# Reshaping a minibinder against a DUF86 domain-containing protein

A phenylalanine lies at the heart of this site on a DUF86 domain-containing protein, in a strip of largely nonpolar helical surface bordered by charged residues and loops. The starting design, a 71-residue minibinder, laid its first helix along that strip.

Target sequence: MKDDRVYLQHIVECLDAIADYTSEGRDRFLADRKTQKATLRDLQELAESTQRRSSELKGRHADLPWAAITGFRNVLVHDYLGISLSRVWDITQRDLPTLRAAVVLMLAETQSRGPTG

Starting binder: MSVEQKISRAKMAVDFGVAMAEYAANNDLDDAEDKKEAAKKDWKELEKILKKNLGEEKAEEYKKEQFSFLQ

The two are predicted to dock like this:
């Protein structure tokens, strides 16, 4: 099983890509299907990578909504057209910066302790 | 952890919960009521944090802006 650090780094890469995709504003995101698909793809990869985190890491950050993120990933895999693009936009702007800050803390924790499995 | 971080994480829980509850309701899924109740619990936790740290007026402003689905 891969090191938590590998998955946490991938989450940051996805977050930064999504920030770039959404940088031209809400109206552009809602009108541009290419931007929407890129954002949804990286949200799926990000959410999948959070599922692969160790139970110990998730326990230290239990206030994050891990179960809801898993549910969000499942919708993205099976029925991405059924989720509201306005909700996706809101999540990218309101919540992904919060997730990014949390993942940075997790990375610092794993660097000080070494690989976990 | 700072007050801003506590608020931000609690908001994230509400936002994801609302998104999943809305999806479940719009698609008539069997767990739609359970998801809506979970989102309401997430909102009550956020409301508690907002009232304690920012006062009732700020909590009500956020409720008006964010709560329409959970009414």
């Amino acid at each position: 099983m891969k090191d938590d650090r590998v998955y946490l780094q991938h989450i940051v890469e996805c977050l930064d890509a999504i920030a770039d995709y959404t940088s031209e504003g809400r109206d552009r995101f809602l009108a541009d299907r290419k931007t929407q698909k890129a954002t949804l793809r990286d949200l799926q990869e990000l959410a999948e990578s959070t599922q692969r985190r160790s139970s110990e890491l998730k326990g230290r950050h239990a206030d994050l909504p891990w179960a809801a993120i898993t549910g969000f990933r499942n919708v993205l895999v099976h029925d991405y057209l059924g989720i509201s693009l306005s909700r996706v936009w809101d999540i990218t702007q309101r919540d992904l910066p919060t997730l990014r800050a949390a993942v940075v803390l997790m990375l610092a924790e794993t660097q000080s302790r070494g690989p976990t499995g | 952890m700072s007050v801003e971080q506590k608020i931000s994480r609690a908001k994230m829980a509400v936002d994801f919960g609302v998104a999943m509850a809305e999806y479940a309701a719009n698609n008539d899924l069997d767990d739609a009521e359970d998801k809506k109740e979970a989102a309401k619990k997430d909102w009550k936790e956020l409301e508690k944090i907002l009232k304690k740290n920012l006062g009732e007026e700020k909590a009500e402003e956020y409720k008006k802006e964010q709560f329409s689905f959970l009414q």

That phenylalanine is the target's F72. All structures and binding effects here were computed from modelled interfaces, not measured.

## F16L and M20I

Together, F16L and M20I were predicted to be beneficial for binding. Both sit on binder helix 1. L16 kept the phenylalanine's contacts with target A68, I69, F72 and I91, while I20 added A68 to the methionine's G71, F72 and V75. Binder Y23 also switched its hydrogen bond from target D79 to H78. Compact, branched side chains may suit this nonpolar strip, and the pair became the running best.

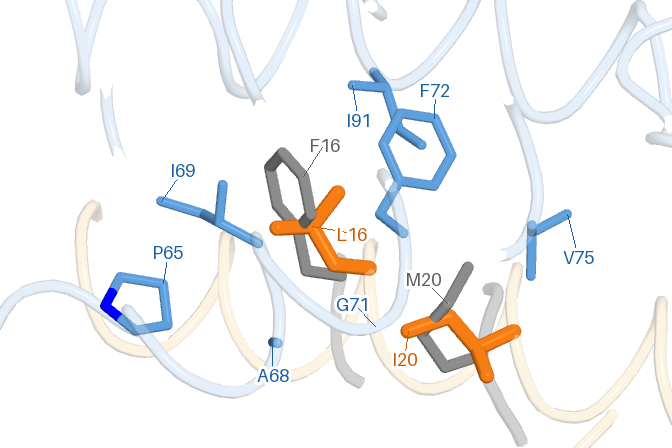
F16L and M20I near target A68, I69, F72 and V75, with old side chains gray, new ones orange and target residues blue. The close-ups each come from a single predicted structure, whose polar contacts are dashed; only those that persist from model to model count as bonds in the text.

## Q66N and F67Y

In the computational screen, Q66N with F67Y strengthened binding. The old residues, in helix 3 and the following loop, only grazed target R94. Both new ones hydrogen-bonded to it, as did binder Y62. Arginine can donate hydrogen bonds to several oxygens at once, which may explain the gain. Both replacements were carried forward.

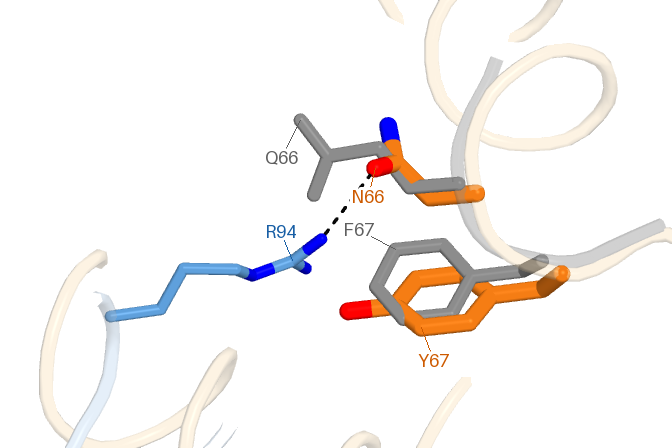
Q66N and F67Y beside target R94.

## I20S and Y23F

With I20S and Y23F, predicted binding came out about equal to the running best. S20 traded nonpolar packing for hydrogen bonding to the backbone of target G71 and F72. F23, lacking a hydroxyl, lost the bond to H78 but nestled against V75, H78, L81, G82 and I83. Gains and losses may have cancelled, and the running best stood.

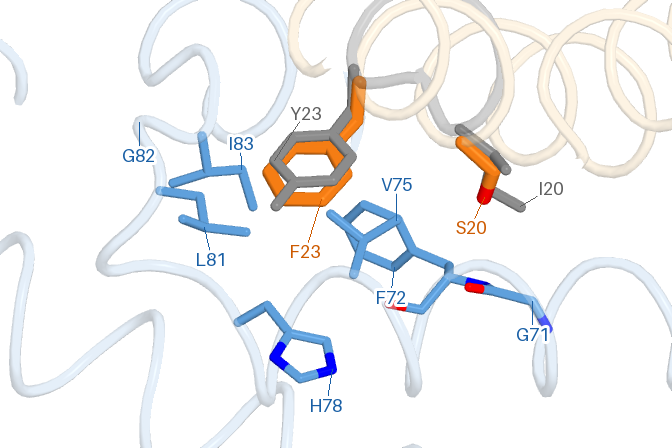
I20S and Y23F near target G71, F72, V75, H78 and I83.

## A13R and F69M

The binder next received A13R and F69M, and the predicted outcome was a steep decline. R13 touched target P65 as alanine had, while loop residue 69 lost its faint contact with R87. The binder shifted, breaking the hydrogen bonds from its Y23 and Y62. Arginine may be too bulky beside P65.

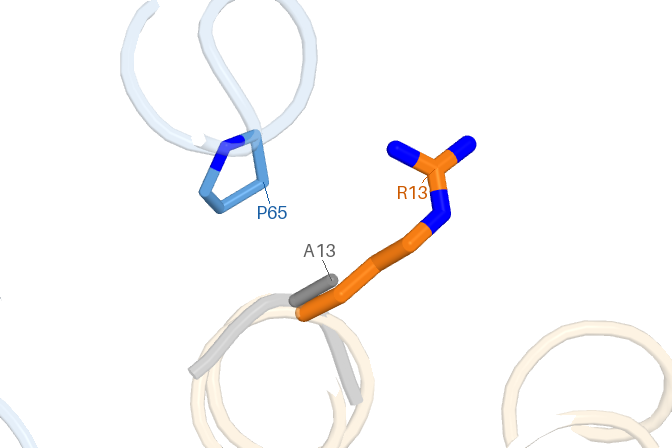
A13R beside target P65.

## L16Q and Y62Q

The L16Q and Y62Q variant was predicted to bind far less tightly than the running best, and no reliable binding arrangement emerged. L16 had sat among target A68, I69, F72 and I91, where a polar amide would probably lack partners. Replacing Y62 also removed a side chain that had bonded to target R94.

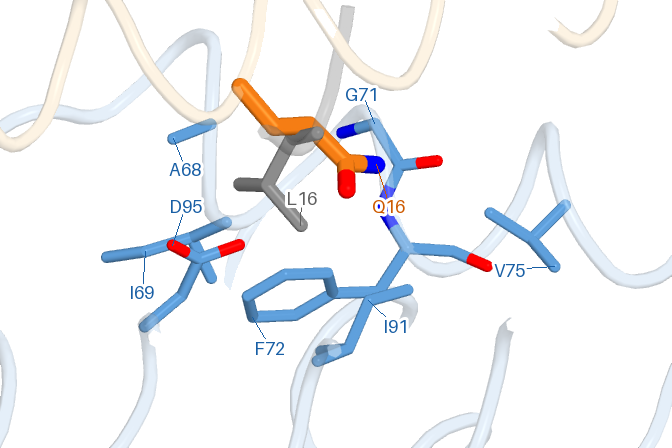
L16Q among target A68, I69, F72 and I91.

## M1F and I20V

In silico, affinity declined with M1F and I20V. The binder's first residue still rested on target D63. The shorter V20 kept G71, F72 and V75 but no longer reached A68, and binder Y23 lost its bond to H78. The earlier serine variant had lacked both contacts too without a net cost, so these losses are at best a partial explanation.

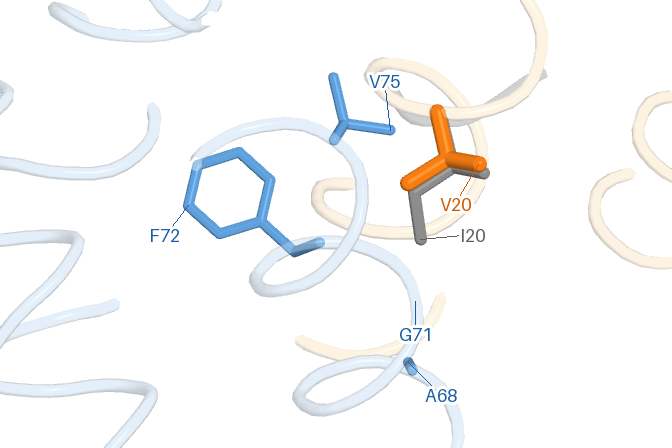
I20V near target A68, G71, F72 and V75.

## R9A and E22P

Applied together, R9A and E22P were predicted to be highly detrimental, leaving the binder's placement uncertain. R9 had lain against target D63 and L64, and E22 had formed a salt bridge with R87. Alanine cannot reach as far, and proline both removes the charge and tends to disrupt a helix.

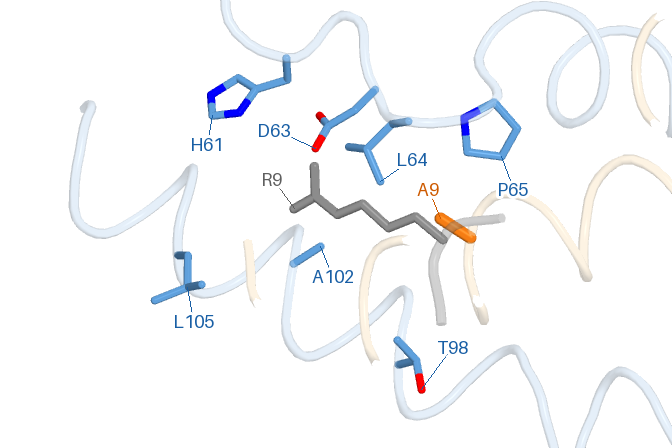
R9A near target D63, L64 and P65.

## L16F and Y67R

L16F with Y67R was predicted to weaken binding. F16 met the same target residues as leucine, but binder M12 exchanged I69 for T98 and I20 lost V75, suggesting that the ring nudged its neighbours. R67 gave up the hydrogen bond to target R94 and found no lasting partner, plausibly because like charges repel.

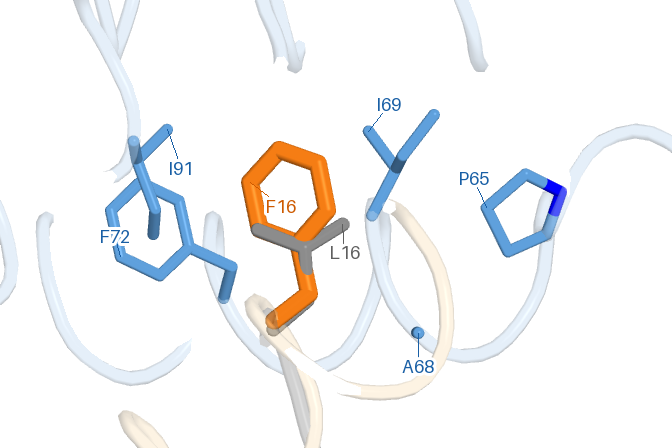
L16F among target A68, I69, F72 and I91.

## M12F and L16F

With M12F and L16F, modelled binding came out much weaker, with no dependable fit. M12 had reached target P65, I69, D95 and L99, one helical turn from L16. The starting design had accommodated F16, so the trouble probably lay in F12 or in crowding between the rings.

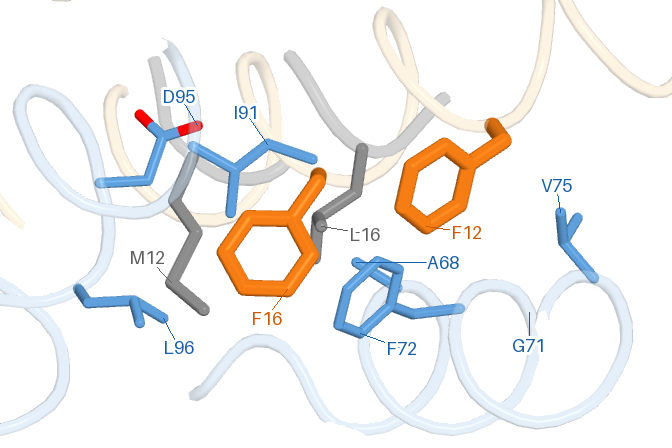
M12F and L16F near target A68, F72, I91 and D95.

## A19V and E22F

Helix 1 received A19V and E22F, and the computed result was a large decline. V19 kept target F72 but exchanged R87 for I91. F22 still leaned on R87 but could not form glutamate's salt bridge. Binder I20 also lost V75 and Y23 lost its bond to H78, so added bulk may have compounded the missing charge.

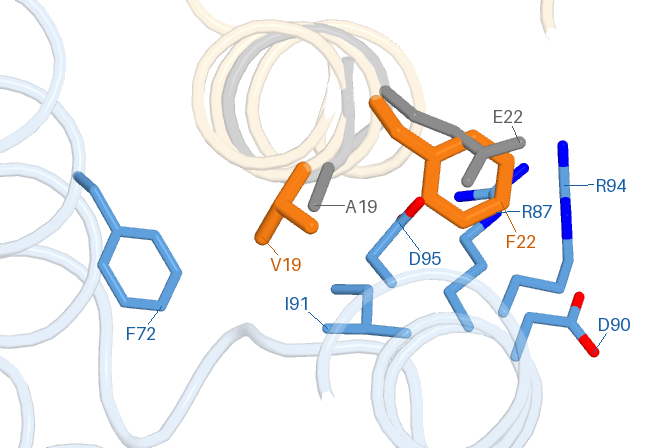
A19V and E22F near target F72, R87 and I91, with the old binder laid onto the new pose.

## M1Y and M12Y

The M1Y and M12Y variant was predicted to bind less tightly, and in a different pose. Y1 lost the contact with target D63. Y12 left methionine's site for F72, V75, I83 and I91, hydrogen-bonding to the backbone of S84. As with phenylalanine, a rigid ring may fit poorly where flexible methionine had lain.

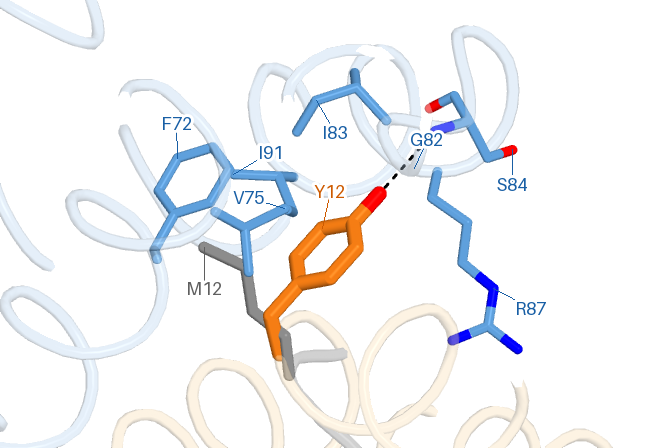
M12Y near target F72, V75, I83, S84 and I91, with the old binder laid onto the new pose.

## S8A and Y23D

Computed affinity improved with S8A and Y23D. A8 touched target T98 as serine had, and alanine generally favours helices. D23 kept V75, G82 and the hydrogen bond to H78, and added one to the G82 backbone. Binder N26 also bonded to that backbone, and A19 reached I83. The shorter side chain may have let the helix settle against this target loop. The pair became the running best.

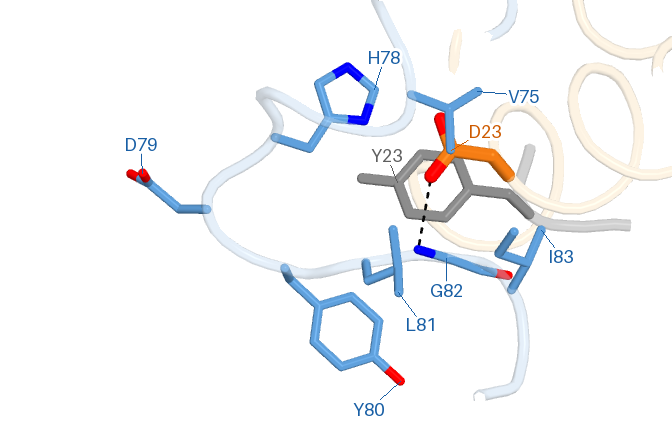
Y23D near target V75, H78, G82 and I83.

## G17T and L29Y

Combining G17T and L29Y was predicted to be very harmful to binding, and no convincing complex formed. G17, in helix 1, had made no persistent target contact, and loop residue L29 only brushed target H78. The contacts do not explain the loss.

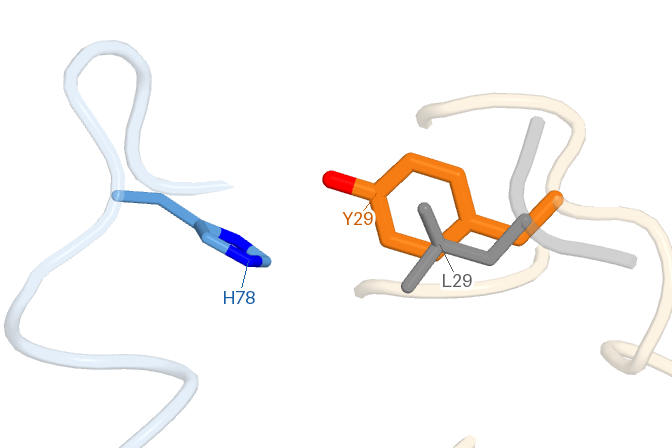
L29Y near target H78, with the variant laid onto the earlier design's pose.

## A8G and L29Y

In the screen, A8G with L29Y was predicted to weaken binding sharply, again leaving the pose unresolved. Glycine removed the methyl group that had touched target T98 and may have loosened helix 1, though the tyrosine near H78 could also be responsible.

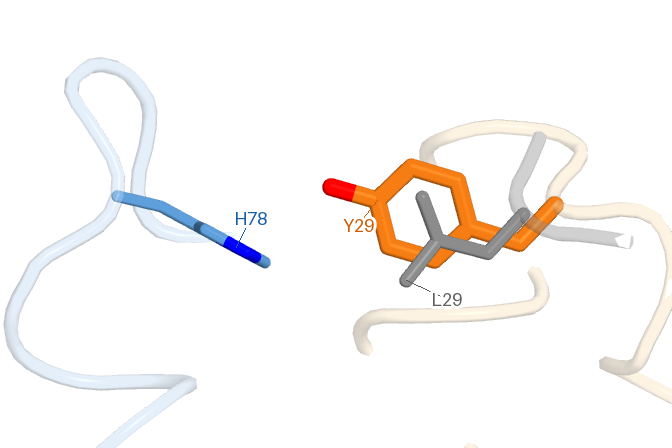
L29Y near target H78, with the variant superimposed on the earlier design's pose.

## A13N and N27M

With A13N and N27M, predicted binding came out far weaker, and the binder had no well-defined position. A13 had rested on target P65, where asparagine, like arginine, may be too large. Methionine could not be expected to reproduce N27's hydrogen bond to target H78.

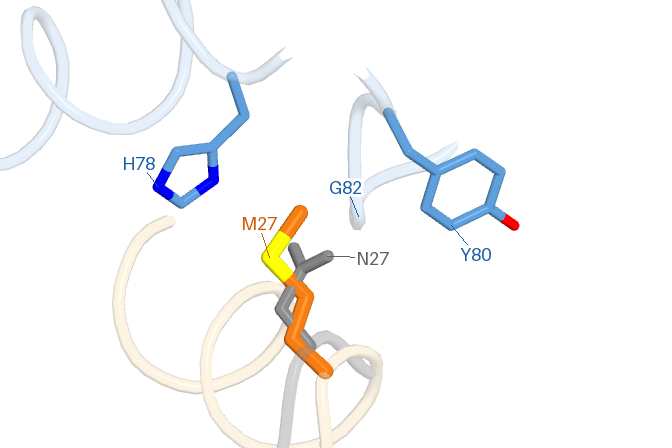
N27M near target H78, Y80 and G82, with the variant laid onto the earlier design's pose.

## D28G and L29Y

The loop after helix 1 received D28G and L29Y, and predicted binding fell steeply, with no trustworthy pose. D28 had no stable target contact, and L29 only skimmed H78. Every variant containing L29Y fared this way, perhaps through a disturbed binder fold, but it was never tried alone.

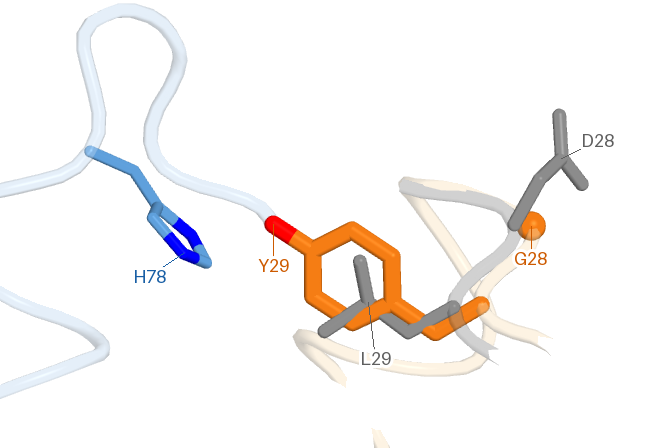
D28G and L29Y near target H78, with the variant laid onto the earlier design's pose.

## What this target wants

The best design carried S8A, F16L, M20I, Y23D, Q66N and F67Y. Its interface was confidently modelled, and it was predicted to bind far better than the start.

Final binder: MSVEQKIARAKMAVDLGVAIAEDAANNDLDDAEDKKEAAKKDWKELEKILKKNLGEEKAEEYKKENYSFLQ

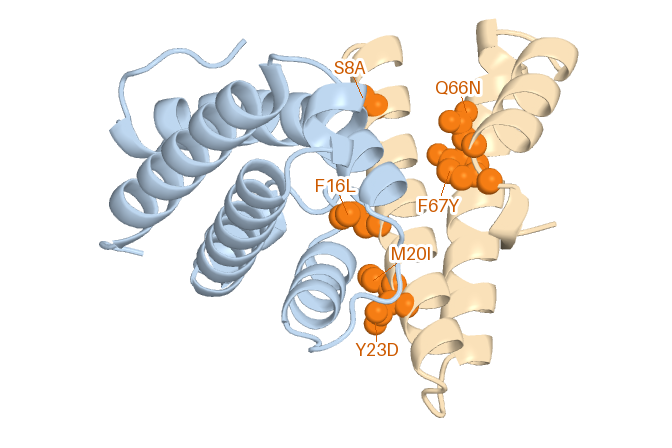
The final complex, with the target pale blue, the binder pale orange and side chains that differ from the start as orange spheres.

Because replacements came in pairs, individual preferences remain inferences. The predictions favour a helix presenting flexible or branched nonpolar side chains, M12, L16 and I20, to the strip around target I69, F72, V75 and I91, with small alanines at binder positions 8, 13 and 19. Position 20 also tolerated serine when paired with F23.

Around that core, they favour complementary charges: binder R9 against target D63, D15 against R94, and E22 against R87. Short polar side chains suit the edges, with binder D23, N26 and N27 meeting target H78 and G82, and N66 meeting R94. Y67 arrived with a predicted gain, although its hydrogen bond was not evident in the final model.

The predictions argue against aromatic rings at binder positions 12 and 16, glutamine at 16, larger residues at 13, loss of the glutamate at 22, tyrosine at 29, and a positive charge facing target R94.